# Shaping a nanobody against FabZ

The target is FabZ, the 3-hydroxyacyl-[acyl-carrier-protein] dehydratase of Nitrosomonas eutropha, and the binder is a 112-residue nanobody.

Target sequence: MDIHEILKYLPHRYPLILVDRVVSLELGKRIHAYKNVSINEPYFSGHFPHHPVMPGVLIVEALAQAAALLTIRSENMEKDAGQVYYFVGIDGVRFKKPVIAGDQLVLKVEITRQLKGIWKYSACAEVDGQLVTEAQLMCTARAI

Starting nanobody: EVQLVESGGGLVQAGGSLRLSCVASGIISSSSLMAWYRQPPGNERDWVATIAADLILYADSVKGRFTVSRDNAKNTLYLQMNSLEPEDTATYYCWDSFRGIWGQGTLVTVSS

Modelled complex:
């Protein structure tokens, strides 16, 4: 999936759309996506002017967007389909290495549990094959 | 039902000020990433400001004039808009990134 397709599924917009491409998607199982981190990202002006580092909150947000794509595609959810679905929990967040400009942030998310309208995910981000961030995510769906 | 409801829009003369509010149903975590966007008449939705626990960002066009803040006890996101210009005329939308939802919008009209 390229960015034009991603924008059909995600309501996120600049500068908070944080998935550039989906490499592979196994419906109901896992997603492999990425974001290219450029020096011109708007958050580098404020984080930090003399030491540019991608904010940890945005790395977790990128993982959440990949998880959303996995679930929207796996559940055959359409925009305005009469269901609202949102993340309700983030646990076990660990930042192992900083992410800087020039990095390709690889996003790997898998569904670890689906029970009673609750999805749980194991999520990790990698740069150059090395783990930089991990988190556990949880979402729920509700009919309108 | 999870919703974001914006308020505080209206007609204001150039140089004036307005404070927009966005009330969320449910609890806003201090770690939630939230933002303000605006849609000028006949145009696409443009980013204005972002707030998270360790991050506050502004679009260049509003730096120094607009301030984003939040009150987690009231589940409310704020946008203080000072030194308003006619180019600030738009429908202003609240965005909750964690939930992936938009508010309904509040119209701000700035007259010359």
């Amino acid at each position: 999936m390229d960015i034009h397709e991603i924008l059909k599924y995600l309501p996120h917009r600049y500068p908070l759309i944080l998935v550039d491409r989906v490499v592979s998607l196994e419906l109901g199982k896992r997603i492999h996506a990425y974001k290219n981190v450029s020096i011109n990202e708007p958050y580098f002006s404020g984080h930090f002017p003399h030491h540019p580092v991608m904010p940890g909150v945005l790395i977790v947000e990128a993982l959440a967007q990949a998880a959303a794509l996995l679930t929207i595609r796996s559940e055959n959810m359409e925009k305005d389909a009469g269901q609202v679905y949102y993340f309700v929990g983030i646990d076990g967040v660990r930042f192992k290495k900083p992410v800087i400009a020039g990095d390709q942030l690889v996003l790997k998310v898998e569904i670890t549990r689906q029970l009673k309208g609750i999805w749980k995910y194991s999520a990790c981000a990698e740069v150059d094959g090395q783990l930089v961030t991990e988190a556990q995510l949880m979402c729920t769906a509700r009919a309108i | 039902e999870v919703q974001l409801v914006e308020s505080g829009g209206g007609l204001v003369q150039a140089g004036g000020s307005l404070r927009l509010s966005c009330v969320a149903s449910g609890i806003i975590s201090s770690s939630s990433l939230m933002a303000w966007y605006r849609q000028p008449p006949g145009n696409e939705r443009d980013w204005v400001a972002t707030i998270a626990a360790d991050l506050i960002l502004y679009a260049d066009s509003v730096k120094g004039r607009f301030t984003v803040s939040r009150d987690n006890a009231k589940n409310t996101l704020y946008l203080q808009m000072n030194s308003l210009e006619p180019e600030d005329t738009a429908t202003y939308y609240c965005w909750d990134s964690f939930r992936g939802i938009w508010g309904q919008g509040t119209l701000v009209t700035v007259s010359s």

The site on FabZ is largely nonpolar. It includes a loop from P11 to L16, a strand from Y85 to I90, and helical residues such as P42, Y43, V57, L58 and the acidic E61. The nanobody meets it with its framework and its three variable loops, CDR1, CDR2 and CDR3. Residues are numbered sequentially along each chain, without an antibody numbering scheme.

Each variant edits the nanobody and is compared with the running best, initially the starting design. All structures and binding effects here come from computation, and none from measurement.

## CDR3 and its partners in CDR1 and CDR2

What happens with A to V at position 35, in CDR1, and F to L at position 98, in CDR3?

Prediction: The pair is expected to weaken binding greatly. The binder's A35 only grazes target L16, while its F98 lies against F87, V88, G89 and I90 of the target strand. Valine adds bulk, and leucine trades a flat ring for a smaller, branched group. The variant cannot be placed reliably on FabZ, so its contacts are unknown, and neither edit can be blamed alone.

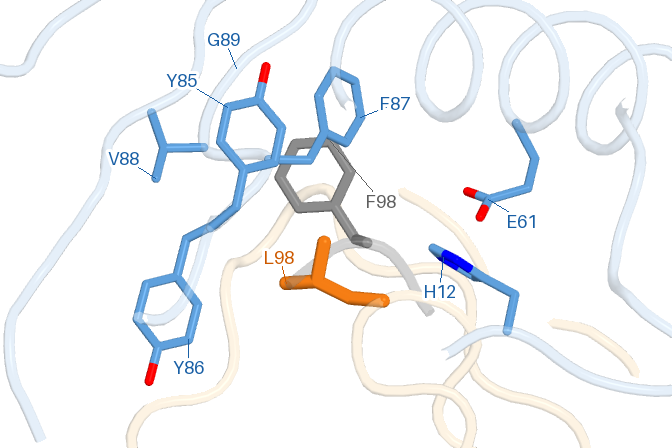
F to L at position 98, with the old side chain gray, the new one orange, and target residues including F87, V88 and G89 blue. In every panel, a dashed line is a polar contact in that particular model; a bond that most other predictions lack is treated as absent in the text.

How does S to E at position 97, in CDR3, fare?

Prediction: Computed affinity is far lower. The binder's S97 forms a hydrogen bond with target E61, whereas the variant has no dependable bound structure. Serine's hydroxyl can donate a hydrogen bond to a carboxylate. Glutamate is longer and negatively charged, so crowding and repulsion are both plausible causes.

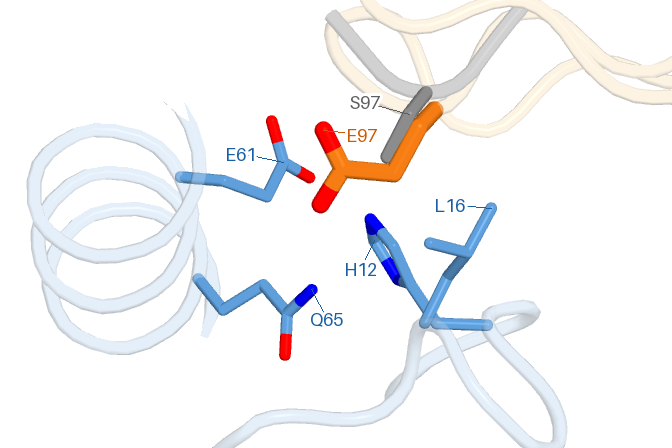
S to E at position 97, overlaid on the earlier pose beside target H12, L16, E61 and Q65.

What about L to F at position 33, in CDR1, with F to P at position 98?

Prediction: This variant is far inferior by the score. The binder's L33 rests against target L16 and L58, where a ring might be too bulky. Proline removes the ring that meets the target strand and also constrains the CDR3 backbone. No trustworthy pose emerges, and either edit could be responsible.

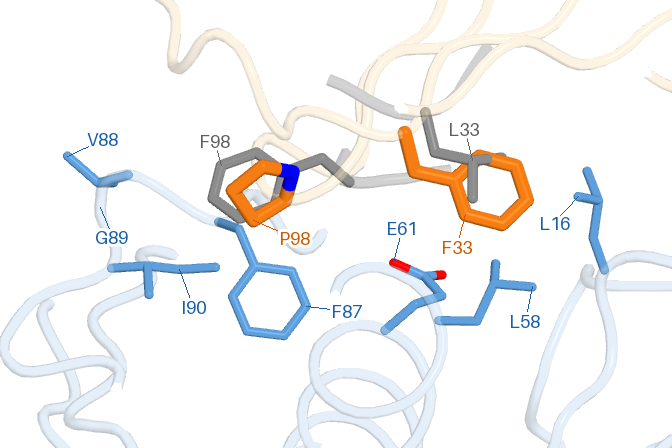
L to F at position 33 and F to P at position 98, with target L16, L58, E61 and F87 to I90.

What does F to I at position 98 do by itself?

Prediction: The nanobody is modelled to bind much more weakly. The fit of F98 along the target strand gives way to an uncertain placement, and here a single edit is responsible. Isoleucine is also hydrophobic, which suggests that this spot needs the shape or reach of phenylalanine as well as its oily character.

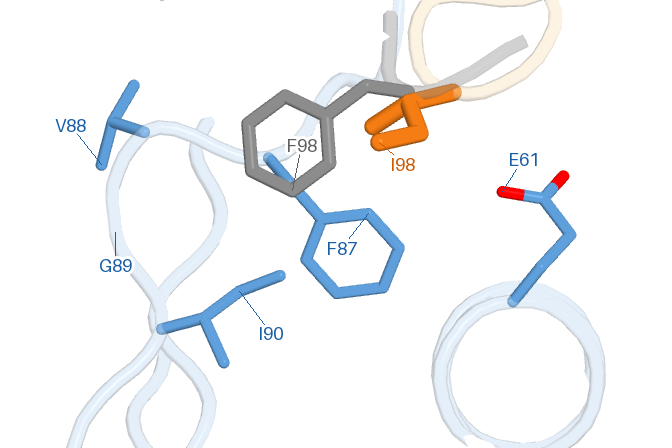
F to I at position 98, with target E61 and F87 to I90.

What follows from T to D at position 50, in CDR2, and S to T at position 97?

Prediction: Expected affinity falls steeply. The binder's T50 brushes target L16, so aspartate would put a charge beside a nonpolar side chain. Threonine retains a hydroxyl like the one S97 offers target E61, but its extra methyl could disturb the geometry. The variant lacks a reliable pose, and these possibilities cannot be separated.

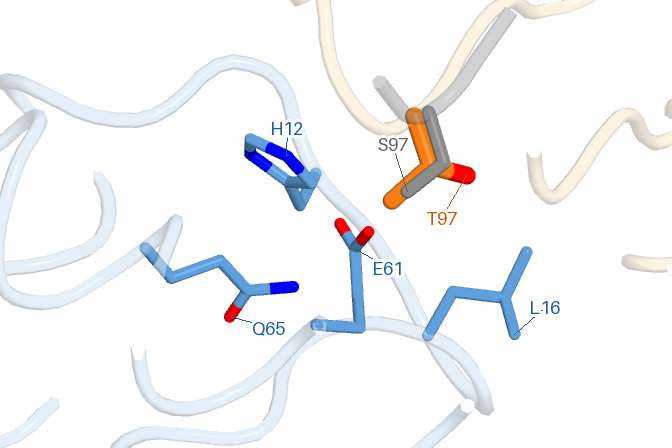
S to T at position 97, overlaid on the earlier pose near target H12, L16, E61 and Q65.

How does CDR3 respond to W to P at position 95?

Prediction: The edit is computed to weaken binding severely. The binder's W95 sets its broad ring system against target P11 and H12. Proline cannot cover the same surface and may also distort the base of CDR3. Either effect could explain why no convincing complex is found.

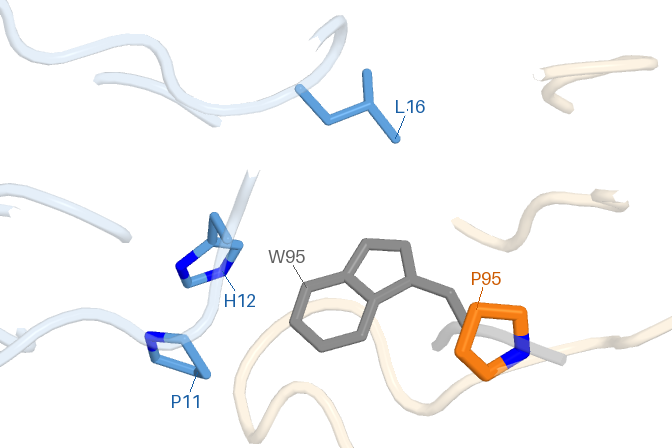
W to P at position 95, with target P11, H12 and L16.

What comes of D to E at position 54, in CDR2, and G to Y at position 100, in CDR3?

Prediction: The variant is expected to bind worse. The binder's D54 lightly touches target H47 and V57, while E54 makes no lasting contact. Its G100 only skims target P11 and H12, whereas Y100 presses against both and reaches A68, Y85 and F87. Binder F98 also gains a hydrogen bond with target F87, backbone to backbone. These contacts do not readily explain the decline, and they show that touching more of the target is no guarantee of improvement.

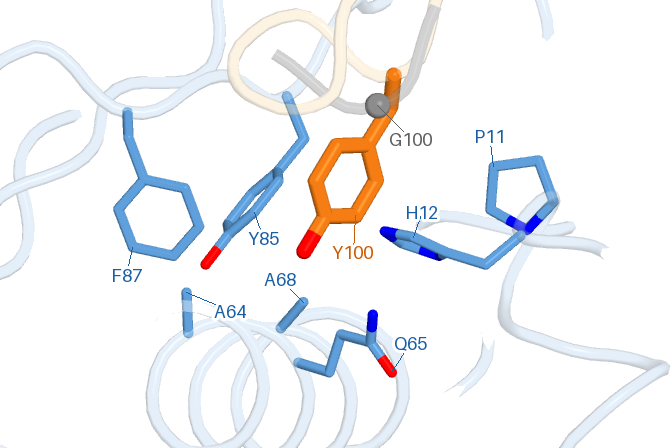
G to Y at position 100, with target residues including P11, H12, A68, Y85 and F87.

What if CDR3 takes F to M at position 98 and R to S at position 99?

Prediction: Modelled binding is much weaker. In the running best, R99 leans on target Y86, next to the stretch of strand that F98 covers. Methionine is nonpolar but flexible, and serine lacks arginine's reach. Both edits may reduce packing on the strand, although the variant's placement is too uncertain to confirm this.

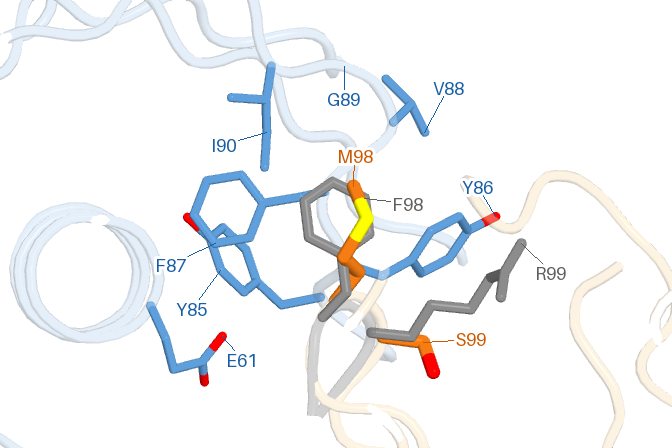
F to M at position 98 and R to S at position 99, with target E61 and Y85 to I90.

## The helical patch and the strand

How does CDR2 fare with L to G at position 55 and L to K at position 57?

Prediction: By the score, the variant is greatly inferior. Binder L55 sits against target P55 and L58, and binder L57 against target Y43. Glycine removes a side chain and lysine brings a charge to this mostly nonpolar patch. No credible pose remains, possibly because hydrophobic packing is lost.

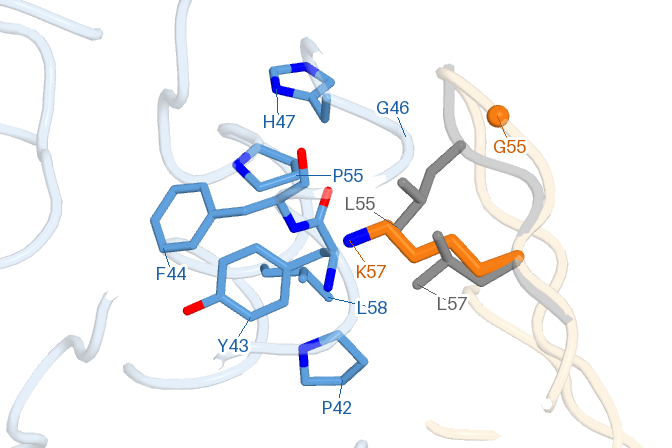
L to G at position 55 and L to K at position 57, overlaid on the earlier pose near target Y43, P55 and L58.

What is the effect of A to Y at position 52, in CDR2, with F to A at position 98?

Prediction: The nanobody is expected to bind far worse. Its small A52 already touches target V57, so tyrosine may not have room. Alanine at 98 leaves just a methyl group to face the target strand. The variant has no settled placement, and the cost of each edit is unknown.

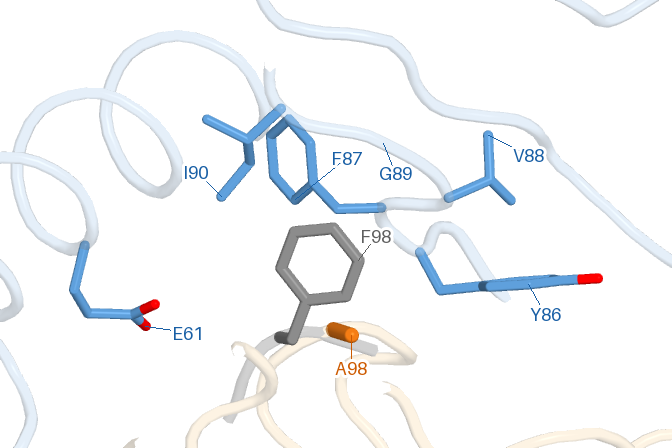
F to A at position 98, with target E61 and Y86 to I90.

What happens when F to L at position 98 comes with R to Y at position 99?

Prediction: Computed affinity drops sharply. Tyrosine could in principle stack on target Y86, where R99 rests, but no reliable complex appears to support that idea. Both variants with leucine at 98 fare poorly, which fits a need for the phenyl ring without isolating it. The starting design remains the running best.

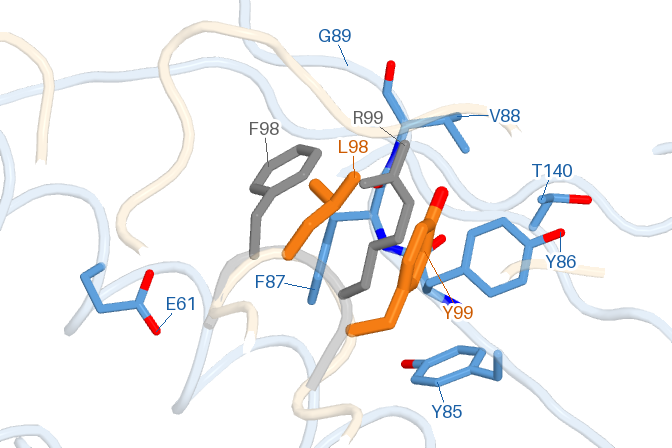
F to L at position 98 and R to Y at position 99, overlaid on the earlier pose near target Y85 to G89.

What do L to I at position 33 and L to W at position 57 do together?

Prediction: They are expected to strengthen binding. Binder I33 keeps leucine's contacts with target L16 and L58 and adds V57 and E61. Binder W57 keeps target Y43 and adds P42 and L58. Nearby, binder L55 gains target H47 and leaves L58, while binder A52 loses target V57.

Isoleucine branches closer to the backbone and may fit this space better, and aromatic rings often pack well against proline and tyrosine. Neither edit can take the credit alone. Both carry forward into the new running best.

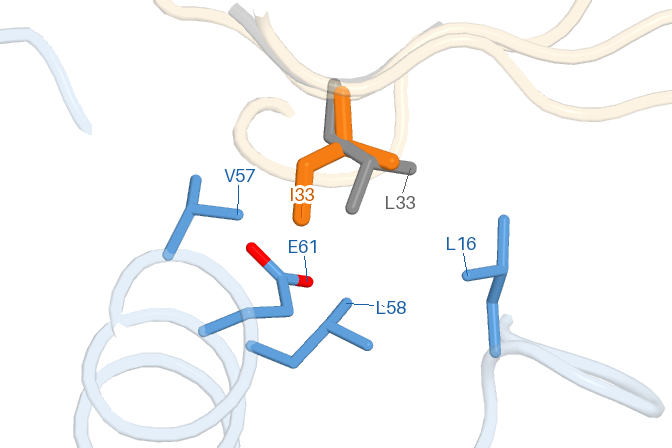
L to I at position 33, with target L16, V57, L58 and E61.

From that design, what does W to F at position 57 do?

Prediction: The variant is modelled to bind more tightly. Binder F57 keeps target P42 and Y43 but gives up tryptophan's contact with L58, so the contacts alone do not explain the gain. The smaller ring may simply sit more comfortably. This variant, carrying I33 and F57, becomes the running best.

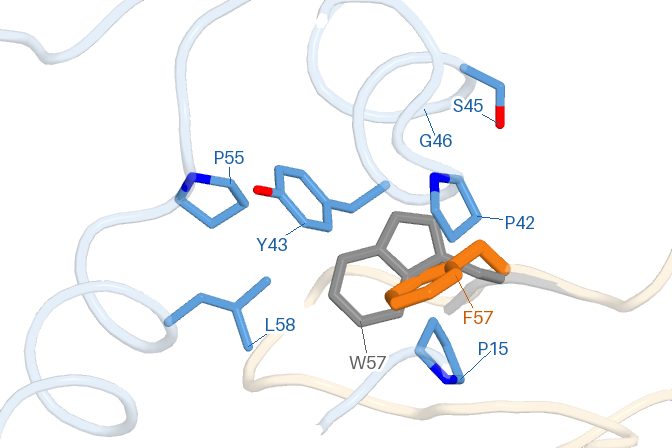
W to F at position 57, with target residues including P42, Y43 and L58.

## Around target E61, A64 and F87

How does this running best take S to K at position 97 and F to V at position 98?

Prediction: Expected affinity is much lower. In the running best, S97 has a backbone hydrogen bond with target H12 as well as its bond to E61, and F98 nestles against target A64, F87, G89 and I90. Lysine complements the charge of E61 but may be too long, while valine is much smaller than phenylalanine. With no dependable pose, there is no evidence of a new salt bridge.

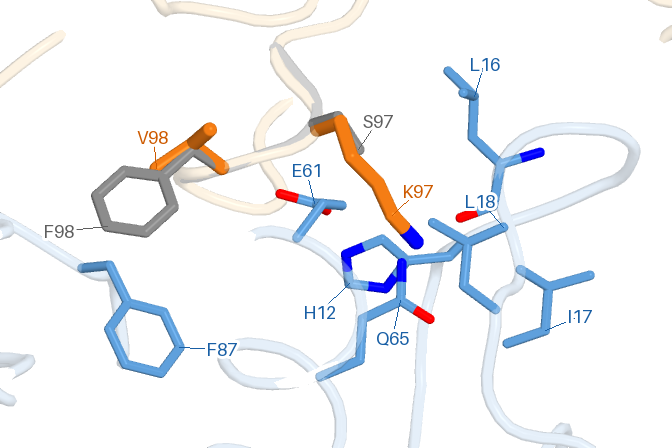
S to K at position 97 and F to V at position 98, overlaid on the earlier pose near target H12, E61 and F87.

What about I to Y at position 27, in CDR1, with F to D at position 98?

Prediction: The pair is computed to weaken binding greatly. Binder I27 has no persistent contact with FabZ, whereas aspartate at 98 would bring a charge toward target A64, F87 and I90. That makes position 98 the likelier cause, though the edits come together and the variant cannot be positioned with confidence.

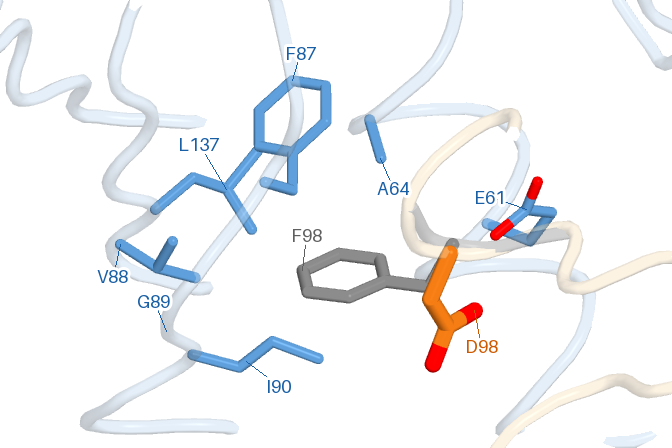
F to D at position 98, overlaid on the earlier pose near target A64, F87, G89 and I90.

What results from F to M at position 57 and F to W at position 98?

Prediction: This variant is expected to bind far more weakly. Binder M57 still touches target P42 and Y43. Binder W98 stays against target F87 and forms a hydrogen bond with it between backbones, but loses A64, G89 and I90. Elsewhere, binder S97 loses its hydrogen bond to target E61 and binder I33 loses target L58, although binder A52 and L55 regain target V57 and L58, respectively. The larger ring may push CDR3 out of place, but methionine could also contribute. Neither edit is kept.

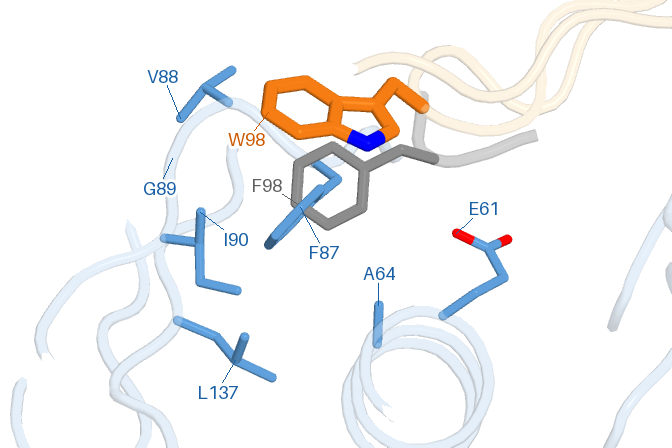
F to W at position 98, with target E61, A64, F87 to I90 and L137.

## The whole interface

The best design overall differs from the start by L to I at position 33 and L to F at position 57. It is predicted to bind far better than the starting nanobody, with moderate confidence in the modelled interface.

Final nanobody: EVQLVESGGGLVQAGGSLRLSCVASGIISSSSIMAWYRQPPGNERDWVATIAADLIFYADSVKGRFTVSRDNAKNTLYLQMNSLEPEDTATYYCWDSFRGIWGQGTLVTVSS

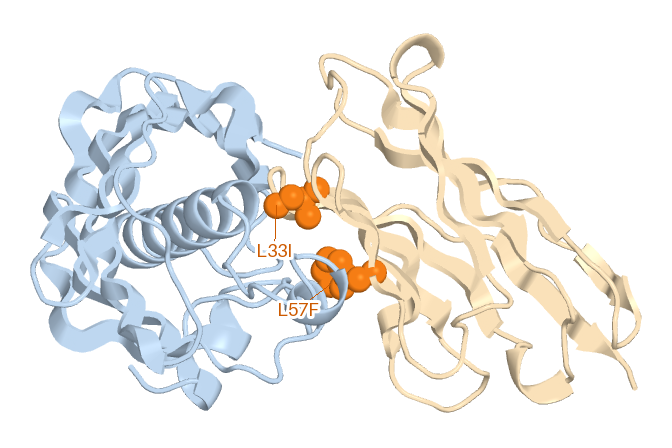
The final complex, with the target pale blue, the binder pale orange, and the side chains that differ from the start as orange spheres.

In CDR3, the predictions favor phenylalanine at 98 against the target strand and A64, a small hydrogen-bonding serine at 97 facing target E61, and a broad tryptophan at 95 over target P11 and H12. A lone edit at each of these positions carries a large predicted cost. At 57 they favor an aromatic ring against target P42 and Y43, with phenylalanine ahead of tryptophan. A branched, nonpolar isoleucine at 33 appears to suit target L16, V57 and L58, although its benefit is never isolated.

Around this core, binder T50 meets target L16, L55 meets target Y43, G46 and H47, and R99 joins framework V2 on target Y86. Framework Y37 forms hydrogen bonds with the backbone of target R13 and Y14, and framework W47 covers target Y14, P15 and P42. Their individual contributions are untested.

The predictions argue against proline at 95, glutamate at 97, and replacing the phenyl ring at 98. Less directly, paired edits warn against putting charges beside the nonpolar patches or adding bulk merely to touch more surface. They favor keeping CDR3 intact and refining the shape of the hydrophobic side chains in CDR1 and CDR2.